# Side-chain swaps in a minibinder for a universal stress protein

The target was the universal stress protein from an Anaerolineales bacterium.

Target sequence: MFNHVLVPLDGSAFAEAALPYALSLATQYKASLTLLRIVSPPRWQSMMEAESPELYEKLCQRAIQDAESYLLYKQEALEAEGFNIHIRVERGEPAAQTILDLAEAEKNDVIVMSTHGRSGLQRWMFGSVAERIIHHAHIPVLLVRPQLEEQES

Starting binder: SDDIDEENLTVREKEMLSLARVIEEYHKKKYGPDKVTLRKRYEYYEDEDGDERLMTVLEVTIELDDGKATFIITVKPDGNIVVKYSRSQ

Computed backbone of the complex, before any changes:
């Protein structure tokens, strides 16, 4: 039934809350997992990319490399546990469309993702991303709502 | 560069530092290592719920013949890293 699971991640513990559920499907169905990170290059607050295109390109390349290192670390750990893990880093906007396009291209048959991602408020805009995926996906979507801990004030 | 303790950084803060080091190295190569410093500081901000939070800020400062150039790396509430540039005498 589920053979190719897609798991969007953003480096936060909230997005990673989806992993145990994706691993449960992989165990039950002997499925592969594709771990996906979507990278947005850093935004300049001025016209700096026009004034230093070499520096801007180095920053974009570094952001991609950091996302790759994050996913490689996860892949290595999970493959040591016997899972079949693929990684993908995409430079894409909007994030929801990038997820849907990749799922179609790689023939993923389920998307497992958190309703929350990273932010200054522990949100990565996954709320709006998850909403768009539900409206447009042609495959099952398993949404995981991570438990939010109350912060000390 | 300053000795920034990487052991207690979140993944996002490590990514901020990684970008700051690219900016630092780029300008050290162009102007020399003695002209470029990297430092970490914190700013307070108010979140959506009205609670006061700390935001990590990284600054790369370049000493130029006619003043300073400063790159300020922050993360916005939506999770995007932003780089500001300012110039002063």
């Amino acid at each position: 039934m589920f053979n190719h699971v897609l798991v969007p991640l953003d480096g936060s513990a909230f997005a990673e809350a989806a992993l145990p559920y994706a691993l449960s499907l992989a165990t039950q169905y002997k499925a592969s997992l594709t771990l996906l990170r979507i990278v947005s290059p850093p935004r300049w607050q001025s016209m700096m990319e026009a004034e230093s295109p070499e520096l801007y390109e180095k920053l974009c390349q570094r952001a991609i490399q950091d996302a790759e290192s994050y996913l490689l670390y996860k892949q290595e750990a999970l493959e040591a546990e016997g899972f079949n893990i693929h990684i993908r880093v995409e430079r894409g906007e909007p994030a929801a469309q990038t997820i849907l396009d990749l799922a179609e291209a790689e023939k993923n048959d389920v998307i497992v993702m958190s309703t929350h991602g990273r932010s200054g408020l522990q949100r990565w805009m996954f709320g709006s991303v998850a909403e768009r995926i539900i409206h447009h996906a042609h495959i099952p979507v398993l949404l995981v709502r991570p438990q939010l801990e109350e912060q000390e004030s | 560069s300053d000795d920034i303790d990487e052991e207690n950084l979140t993944v996002r803060e490590k990514e901020m530092l990684s970008l700051a080091r690219v900016i630092e190295e780029y300008h050290k190569k162009k102007y020399g290592p003695d002209k470029v410093t990297l430092r970490k500081r914190y700013e307070y901000y108010e979140d959506e719920d009205g609670d006061e939070r700390l935001m990590t800020v990284l600054e790369v400062t370049i000493e130029l013949d006619d003043g300073k150039a400063t790159f300020i790396i922050t993360v916005k509430p939506d999770g995007n890293i932003v780089v500001k540039y300012s110039r002063s005498q």

All structures and binding outcomes here were computed, not measured.

## Trial 1

Predicted binding by the variant with phenylalanine 71 to tyrosine and asparagine 80 to tyrosine resembled that of the starting binder. Tyr71 kept the target's Trp44 and Leu55 but lost Met48. Tyr80 lay against target Ser40 and Arg43, where asparagine had only grazed Ser40. Neither swap was kept.

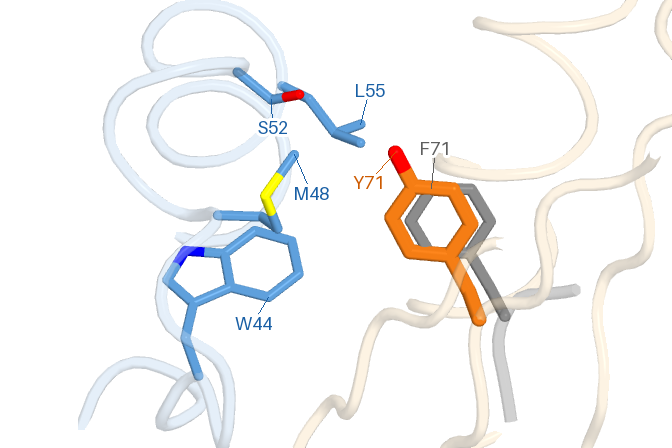
Phenylalanine 71 to tyrosine near target Trp44, Met48 and Leu55, with the old side chain gray, the new one orange and target residues blue. In every panel, a dashed line is a polar contact in that particular model; the discussion ignores those that don't recur across predictions.

## Trial 2

When the binder took on lysine 76 to aspartate and tyrosine 85 to glutamine, its predicted engagement with the target was enhanced. Lys76, in strand 3, had only brushed target Gln45, whereas Asp76 formed a salt bridge with target Arg43. That charge pairing plausibly outweighed the loss of Tyr85's contact with target Met48, though neither swap was tested alone. This became the best design so far.

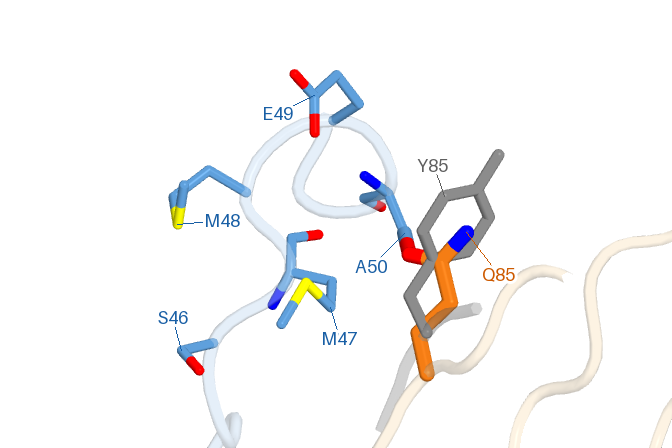
Tyrosine 85 to glutamine near target Ser46, Met47 and Met48.

## Trial 3

After leucine 19 to tyrosine, tyrosine 26 to phenylalanine and arginine 53 to glycine, the binder showed a loss in predicted affinity relative to the best design so far. In helix 1, Tyr19 traded target Arg62 for Ala63, and Phe26 lacked the hydroxyl that had bonded to target Ser52. Gly53 gave up only a marginal contact. The binder shifted, perhaps to accommodate the larger ring at 19, and the swaps were dropped.

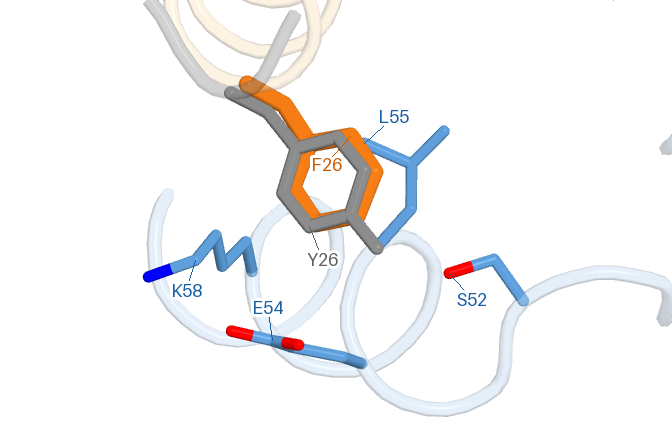
Tyrosine 26 to phenylalanine near target Ser52, Glu54, Leu55 and Lys58.

## Trial 4

Modelled binding after tyrosine 26 to histidine and glutamine 85 to isoleucine remained comparable. His26 lost target Ser52 and Glu54 but kept Leu55 and hydrogen-bonded to Lys58. Ile85 added contacts with target Trp44, Ser46 and Met48, with no net benefit. Neither was retained.

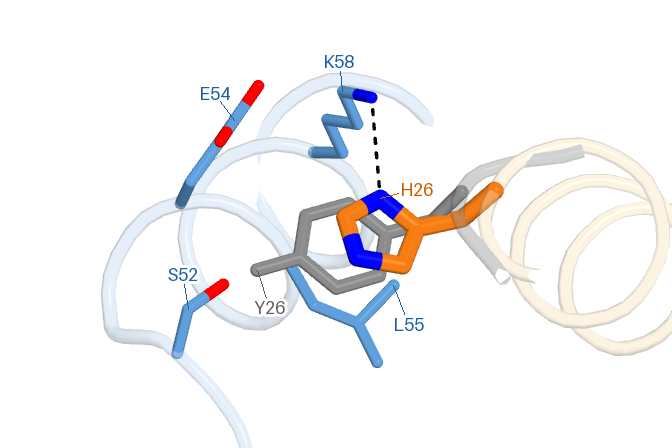
Tyrosine 26 to histidine near target Ser52, Glu54, Leu55 and Lys58.

## Trial 5

Put simply, tyrosine 26 to phenylalanine, valine 82 to alanine and glutamine 85 to asparagine were predicted to leave the binder sticking about as tightly as before. Phe26 again lost the bond to target Ser52, which therefore looked dispensable. Ala82 loosened its contact with target Gln45, while Asn85 bonded to target Ser46 and touched Met48. The best design so far stood.

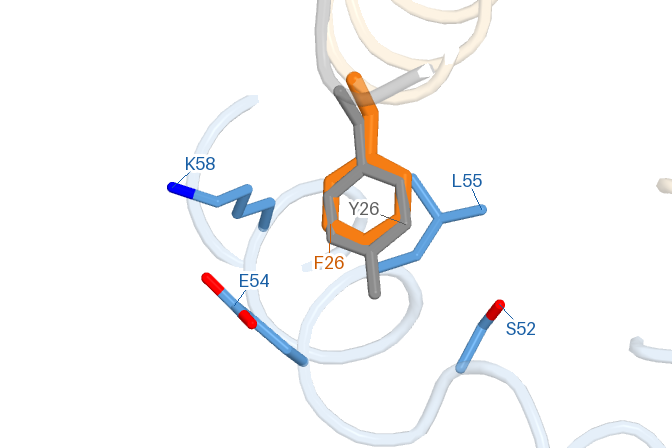
Tyrosine 26 to phenylalanine beside target Ser52, Glu54, Leu55 and Lys58.

## Trial 6

With glutamate 15 to arginine, isoleucine 23 to phenylalanine and glutamate 48 to tryptophan, the computed association deteriorated sharply. Glu15, in helix 1, had formed a salt bridge with target Arg37, and Arg15 put a positive charge there instead, making repulsion a likely cause. Phe23 left target Leu59 for Trp44, Met48 and Leu55, and the loop residue Trp48 found no stable partner. All were discarded.

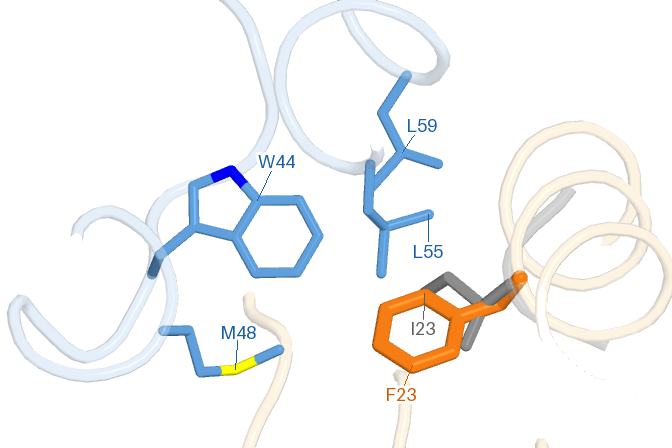
Isoleucine 23 to phenylalanine near target Trp44, Met48, Leu55 and Leu59.

## Trial 7

Predicted binding by the variant with leucine 19 to phenylalanine and glutamate 48 to aspartate trailed that of the best design so far. Like tyrosine earlier, Phe19 kept target Pro42 and Leu59 but exchanged Arg62 for Ala63, and binder Val11 again lost target Tyr70. Asp48 shed only faint contacts, so a poorly fitting ring at 19 seemed the likelier cause. Both were dropped.

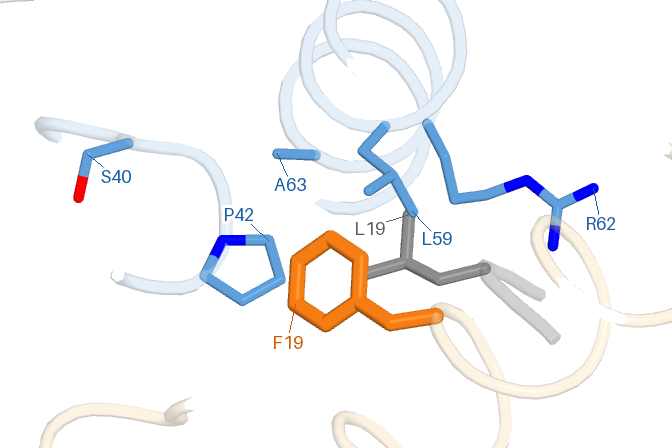
Leucine 19 to phenylalanine near target Pro42, Leu59, Arg62 and Ala63.

## Trial 8

When the binder took on phenylalanine 71 to methionine and lysine 84 to proline, its predicted engagement was severely impaired. Phe71 had rested against target Trp44 and Lys84 against target Gln45, but the variant could not be placed reliably, so its contacts offered no explanation. Proline lacks a backbone NH and may have distorted strand 4, which paired with the target's backbone. Losing the aromatic ring may also have mattered. Neither was kept.

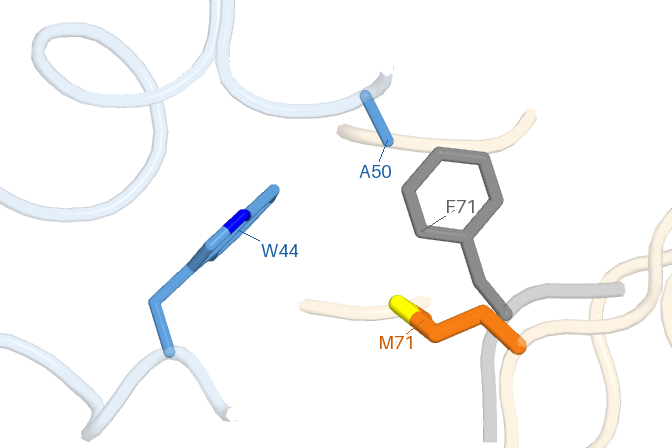
Phenylalanine 71 to methionine near target Trp44 and Ala50, with the variant overlaid on the earlier design's pose.

## Trial 9

After isoleucine 23 to alanine, valine 75 to methionine and asparagine 80 to tyrosine, the binder showed a gain in predicted affinity over the best design so far. Tyr80, in strand 4, preserved asparagine's hydrogen bond to target Arg118 and added packing against Ser40, Arg43 and Arg118, as suits a ring among arginines. Ala23 only skimmed target Leu55 and Leu59, and Met75 made no lasting contact. Tyr80 had brought no net gain in trial 1, so its value may have depended on the other changes. All three were carried forward.

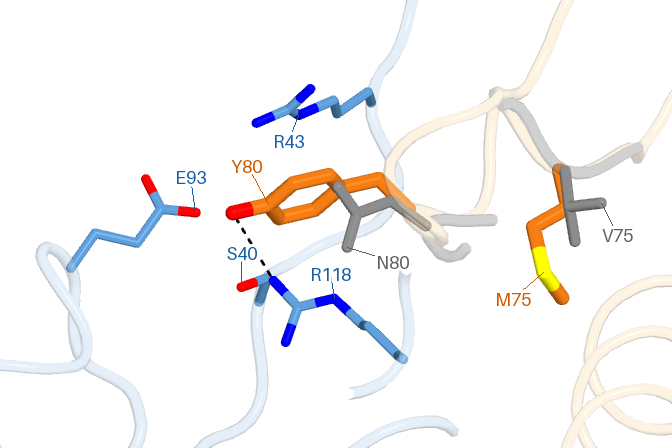
Asparagine 80 to tyrosine and valine 75 to methionine, with target Ser40, Arg43, Glu93 and Arg118.

## Trial 10

Modelled binding after serine 86 to threonine and arginine 87 to phenylalanine remained comparable. Neither original residue, at the end of strand 4, had held the target. Thr86 reached target Met47, and binder Gln85 gained a backbone bond to target Gln45 while losing Met48. Phe87 stayed unengaged. The swaps were not adopted.

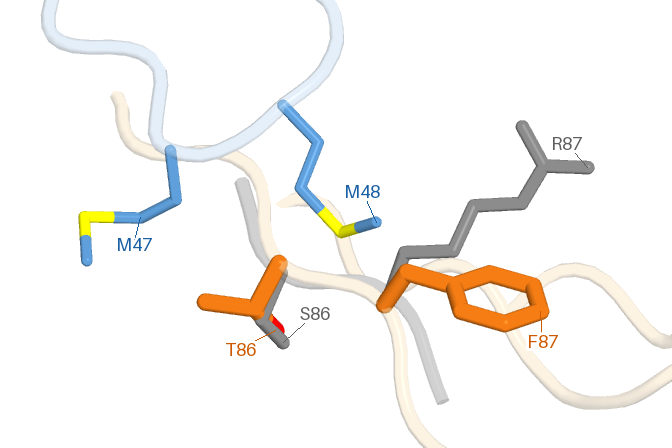
Serine 86 to threonine and arginine 87 to phenylalanine near target Met47 and Met48.

## Trial 11

Glutamate 48 to histidine and isoleucine 73 to valine were predicted to leave the binder holding on much as before. Glu48 had lain against target Arg123 with a backbone hydrogen bond, whereas His48 merely grazed target Gly120, suggesting that this loop contact contributed little. Position 73 made no stable contact either way. Neither was kept.

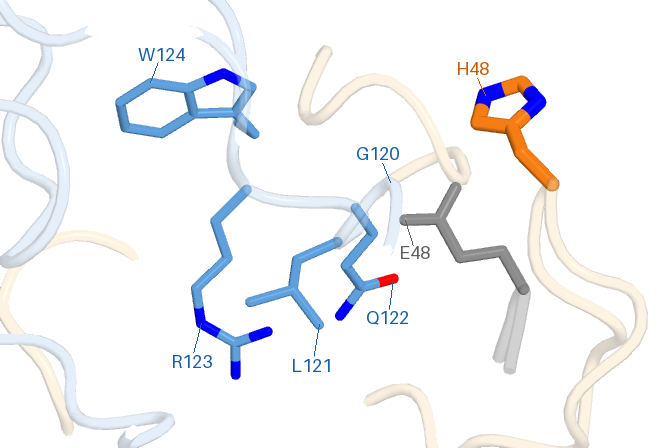
Glutamate 48 to histidine near target Gly120, Gln122 and Arg123.

## Trial 12

With arginine 12 to proline and glutamate 15 to leucine, the computed association weakened greatly. Leu15 touched target Ala63 and Asp66 but could not replace the salt bridge to Arg37. Pro12 removed a positive charge near target Arg37 and Arg118, but lost contact with Gly11 and may have disturbed helix 1. Both were discarded.

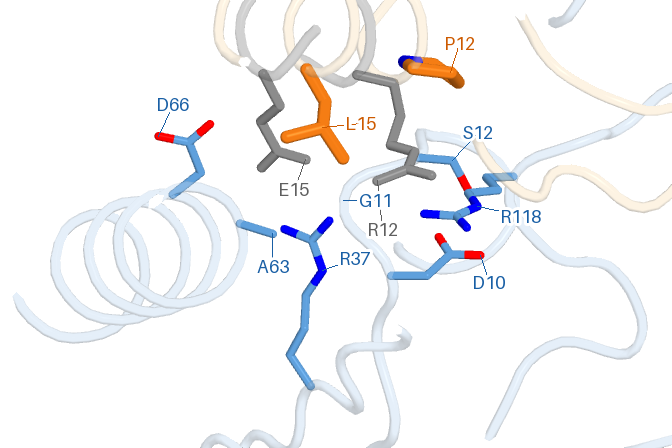
Glutamate 15 to leucine and arginine 12 to proline near target Gly11, Arg37, Asp66 and Arg118.

## Trial 13

Predicted binding by the variant with glutamate 7 to serine, glutamate 52 to isoleucine and arginine 87 to phenylalanine resembled that of the best design so far. None of these positions engaged the target consistently before or after, which probably explained the lack of effect. None was retained.

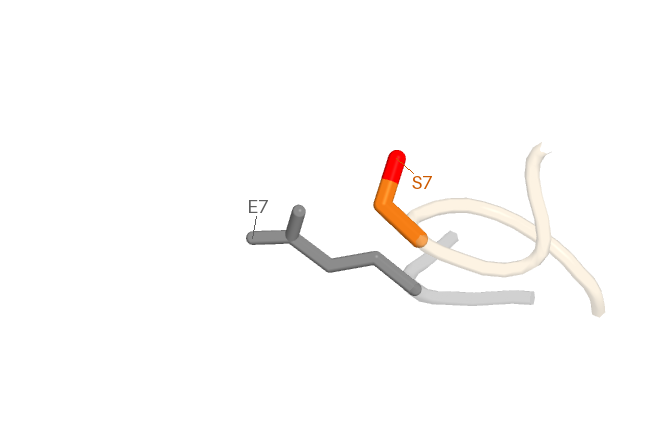
Glutamate 7 to serine, with no target residue near enough to draw.

## Trial 14

When the binder took on isoleucine 62 to valine and serine 86 to threonine, its predicted engagement was preserved. Both swaps were conservative, and neither position made lasting target contact, so the Met47 contact of trial 10 did not recur. The best design so far was unchanged.

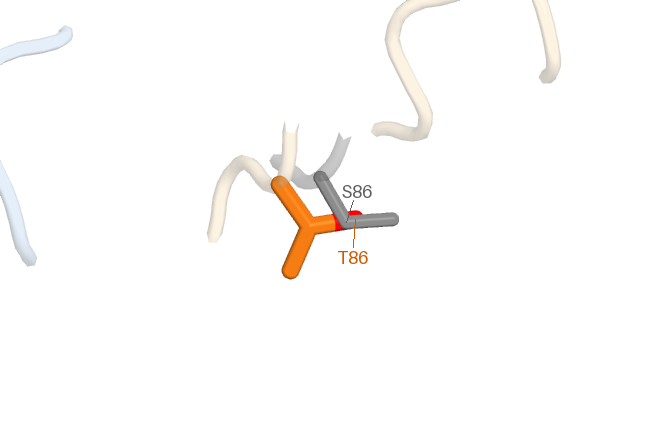
Serine 86 to threonine, with no target residue within drawing range.

## Trial 15

After glutamate 15 to leucine and tyrosine 80 to proline, the binder showed a large loss in predicted affinity. Leu15 again forfeited the salt bridge to target Arg37. Pro80 kept target Arg43 but lost Ser40 and Arg118, and binder Asp76 lost its bridge to Arg43. With both charge pairs gone, the blame could not be pinned on one swap. Both were dropped.

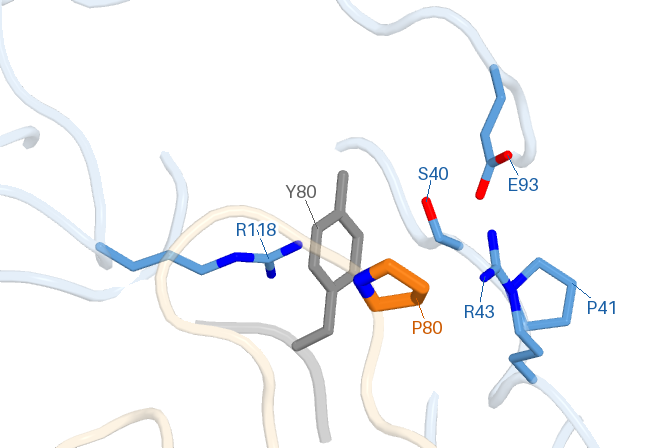
Tyrosine 80 to proline near target Ser40, Arg43 and Arg118.

## Trial 16

Modelled binding after aspartate 3 to glycine, glutamate 24 to arginine and arginine 87 to phenylalanine remained comparable. None had a stable target partner in either form, which was probably why even the charge reversal in helix 1 was tolerated. The swaps were left out.

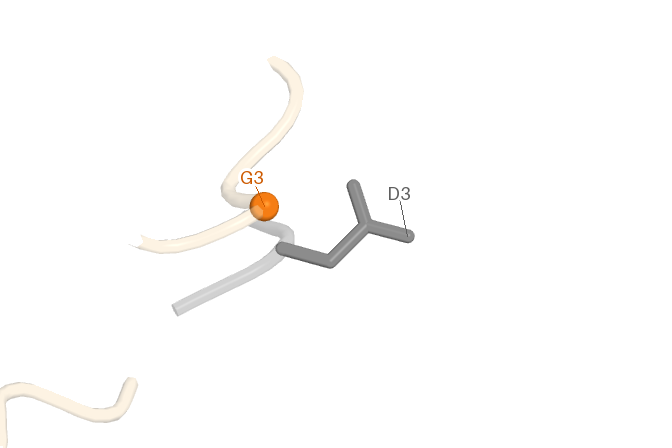
Aspartate 3 to glycine, with no target residue close enough to show.

## Trial 17

Put simply, glutamate 48 to aspartate and lysine 84 to isoleucine were predicted to leave the binder sticking about as tightly as before. The shorter Asp48 lost target Arg123, Ile84 only brushed target Gln45, and binder Gln85 gained a hydrogen bond to target Trp44. Tolerance of these swaps supported blaming Phe19 in trial 7 and suggested that position 84 did not need lysine. Neither was adopted.

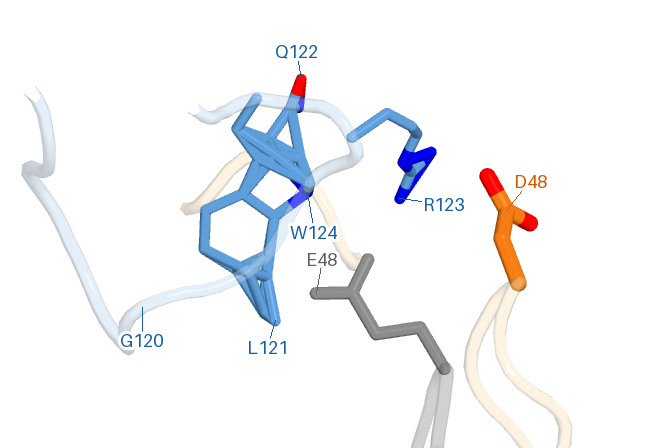
Glutamate 48 to aspartate near target Leu121, Gln122 and Arg123.

## What this target wants from a binder

The best design overall came from trial 9 and carried Ala23, Met75, Asp76, Tyr80 and Gln85. Its interface was modelled with confidence, and it was predicted to bind better than the starting binder.

Final binder: SDDIDEENLTVREKEMLSLARVAEEYHKKKYGPDKVTLRKRYEYYEDEDGDERLMTVLEVTIELDDGKATFIITMDPDGYIVVKQSRSQ

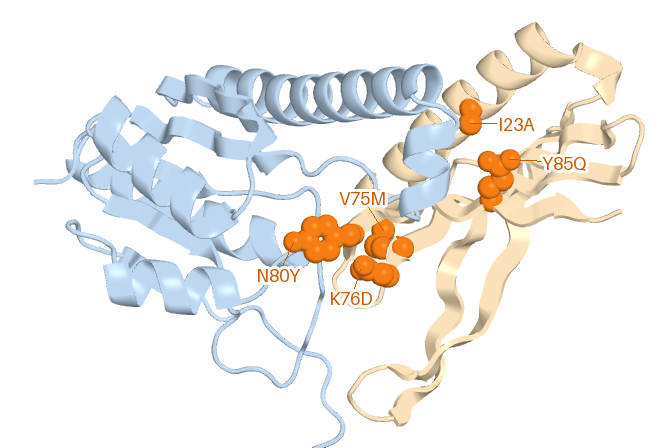
The final complex, with the target pale blue, the binder pale orange and side chains that differ from the start as orange spheres.

The predictions favored acidic binder residues facing the target's arginines: Glu15 against Arg37 and Asp76 against Arg43. Every variant lacking Glu15 fared far worse, though each carried other swaps. Tyrosine at 80 suited target Arg43 and Arg118, at least alongside Ala23, Met75 and Asp76.

In helix 1, the predictions favored leucine over aromatic rings at 19, against target Leu59 and Arg62. Ser18 and Val22 met the same target helix but were never varied, while position 26 accepted tyrosine, phenylalanine or histidine. On the binder's sheet, Phe71 lay against target Trp44, Leu55 and Leu59, and Ile81 and Val83 made backbone hydrogen bonds with target Arg43.

The predictions argued against positive or hydrophobic side chains at 15, and against proline in the contacting helix or strand. Swaps at 48, at 85 through 87 and away from the interface offered little by themselves that these trials could detect.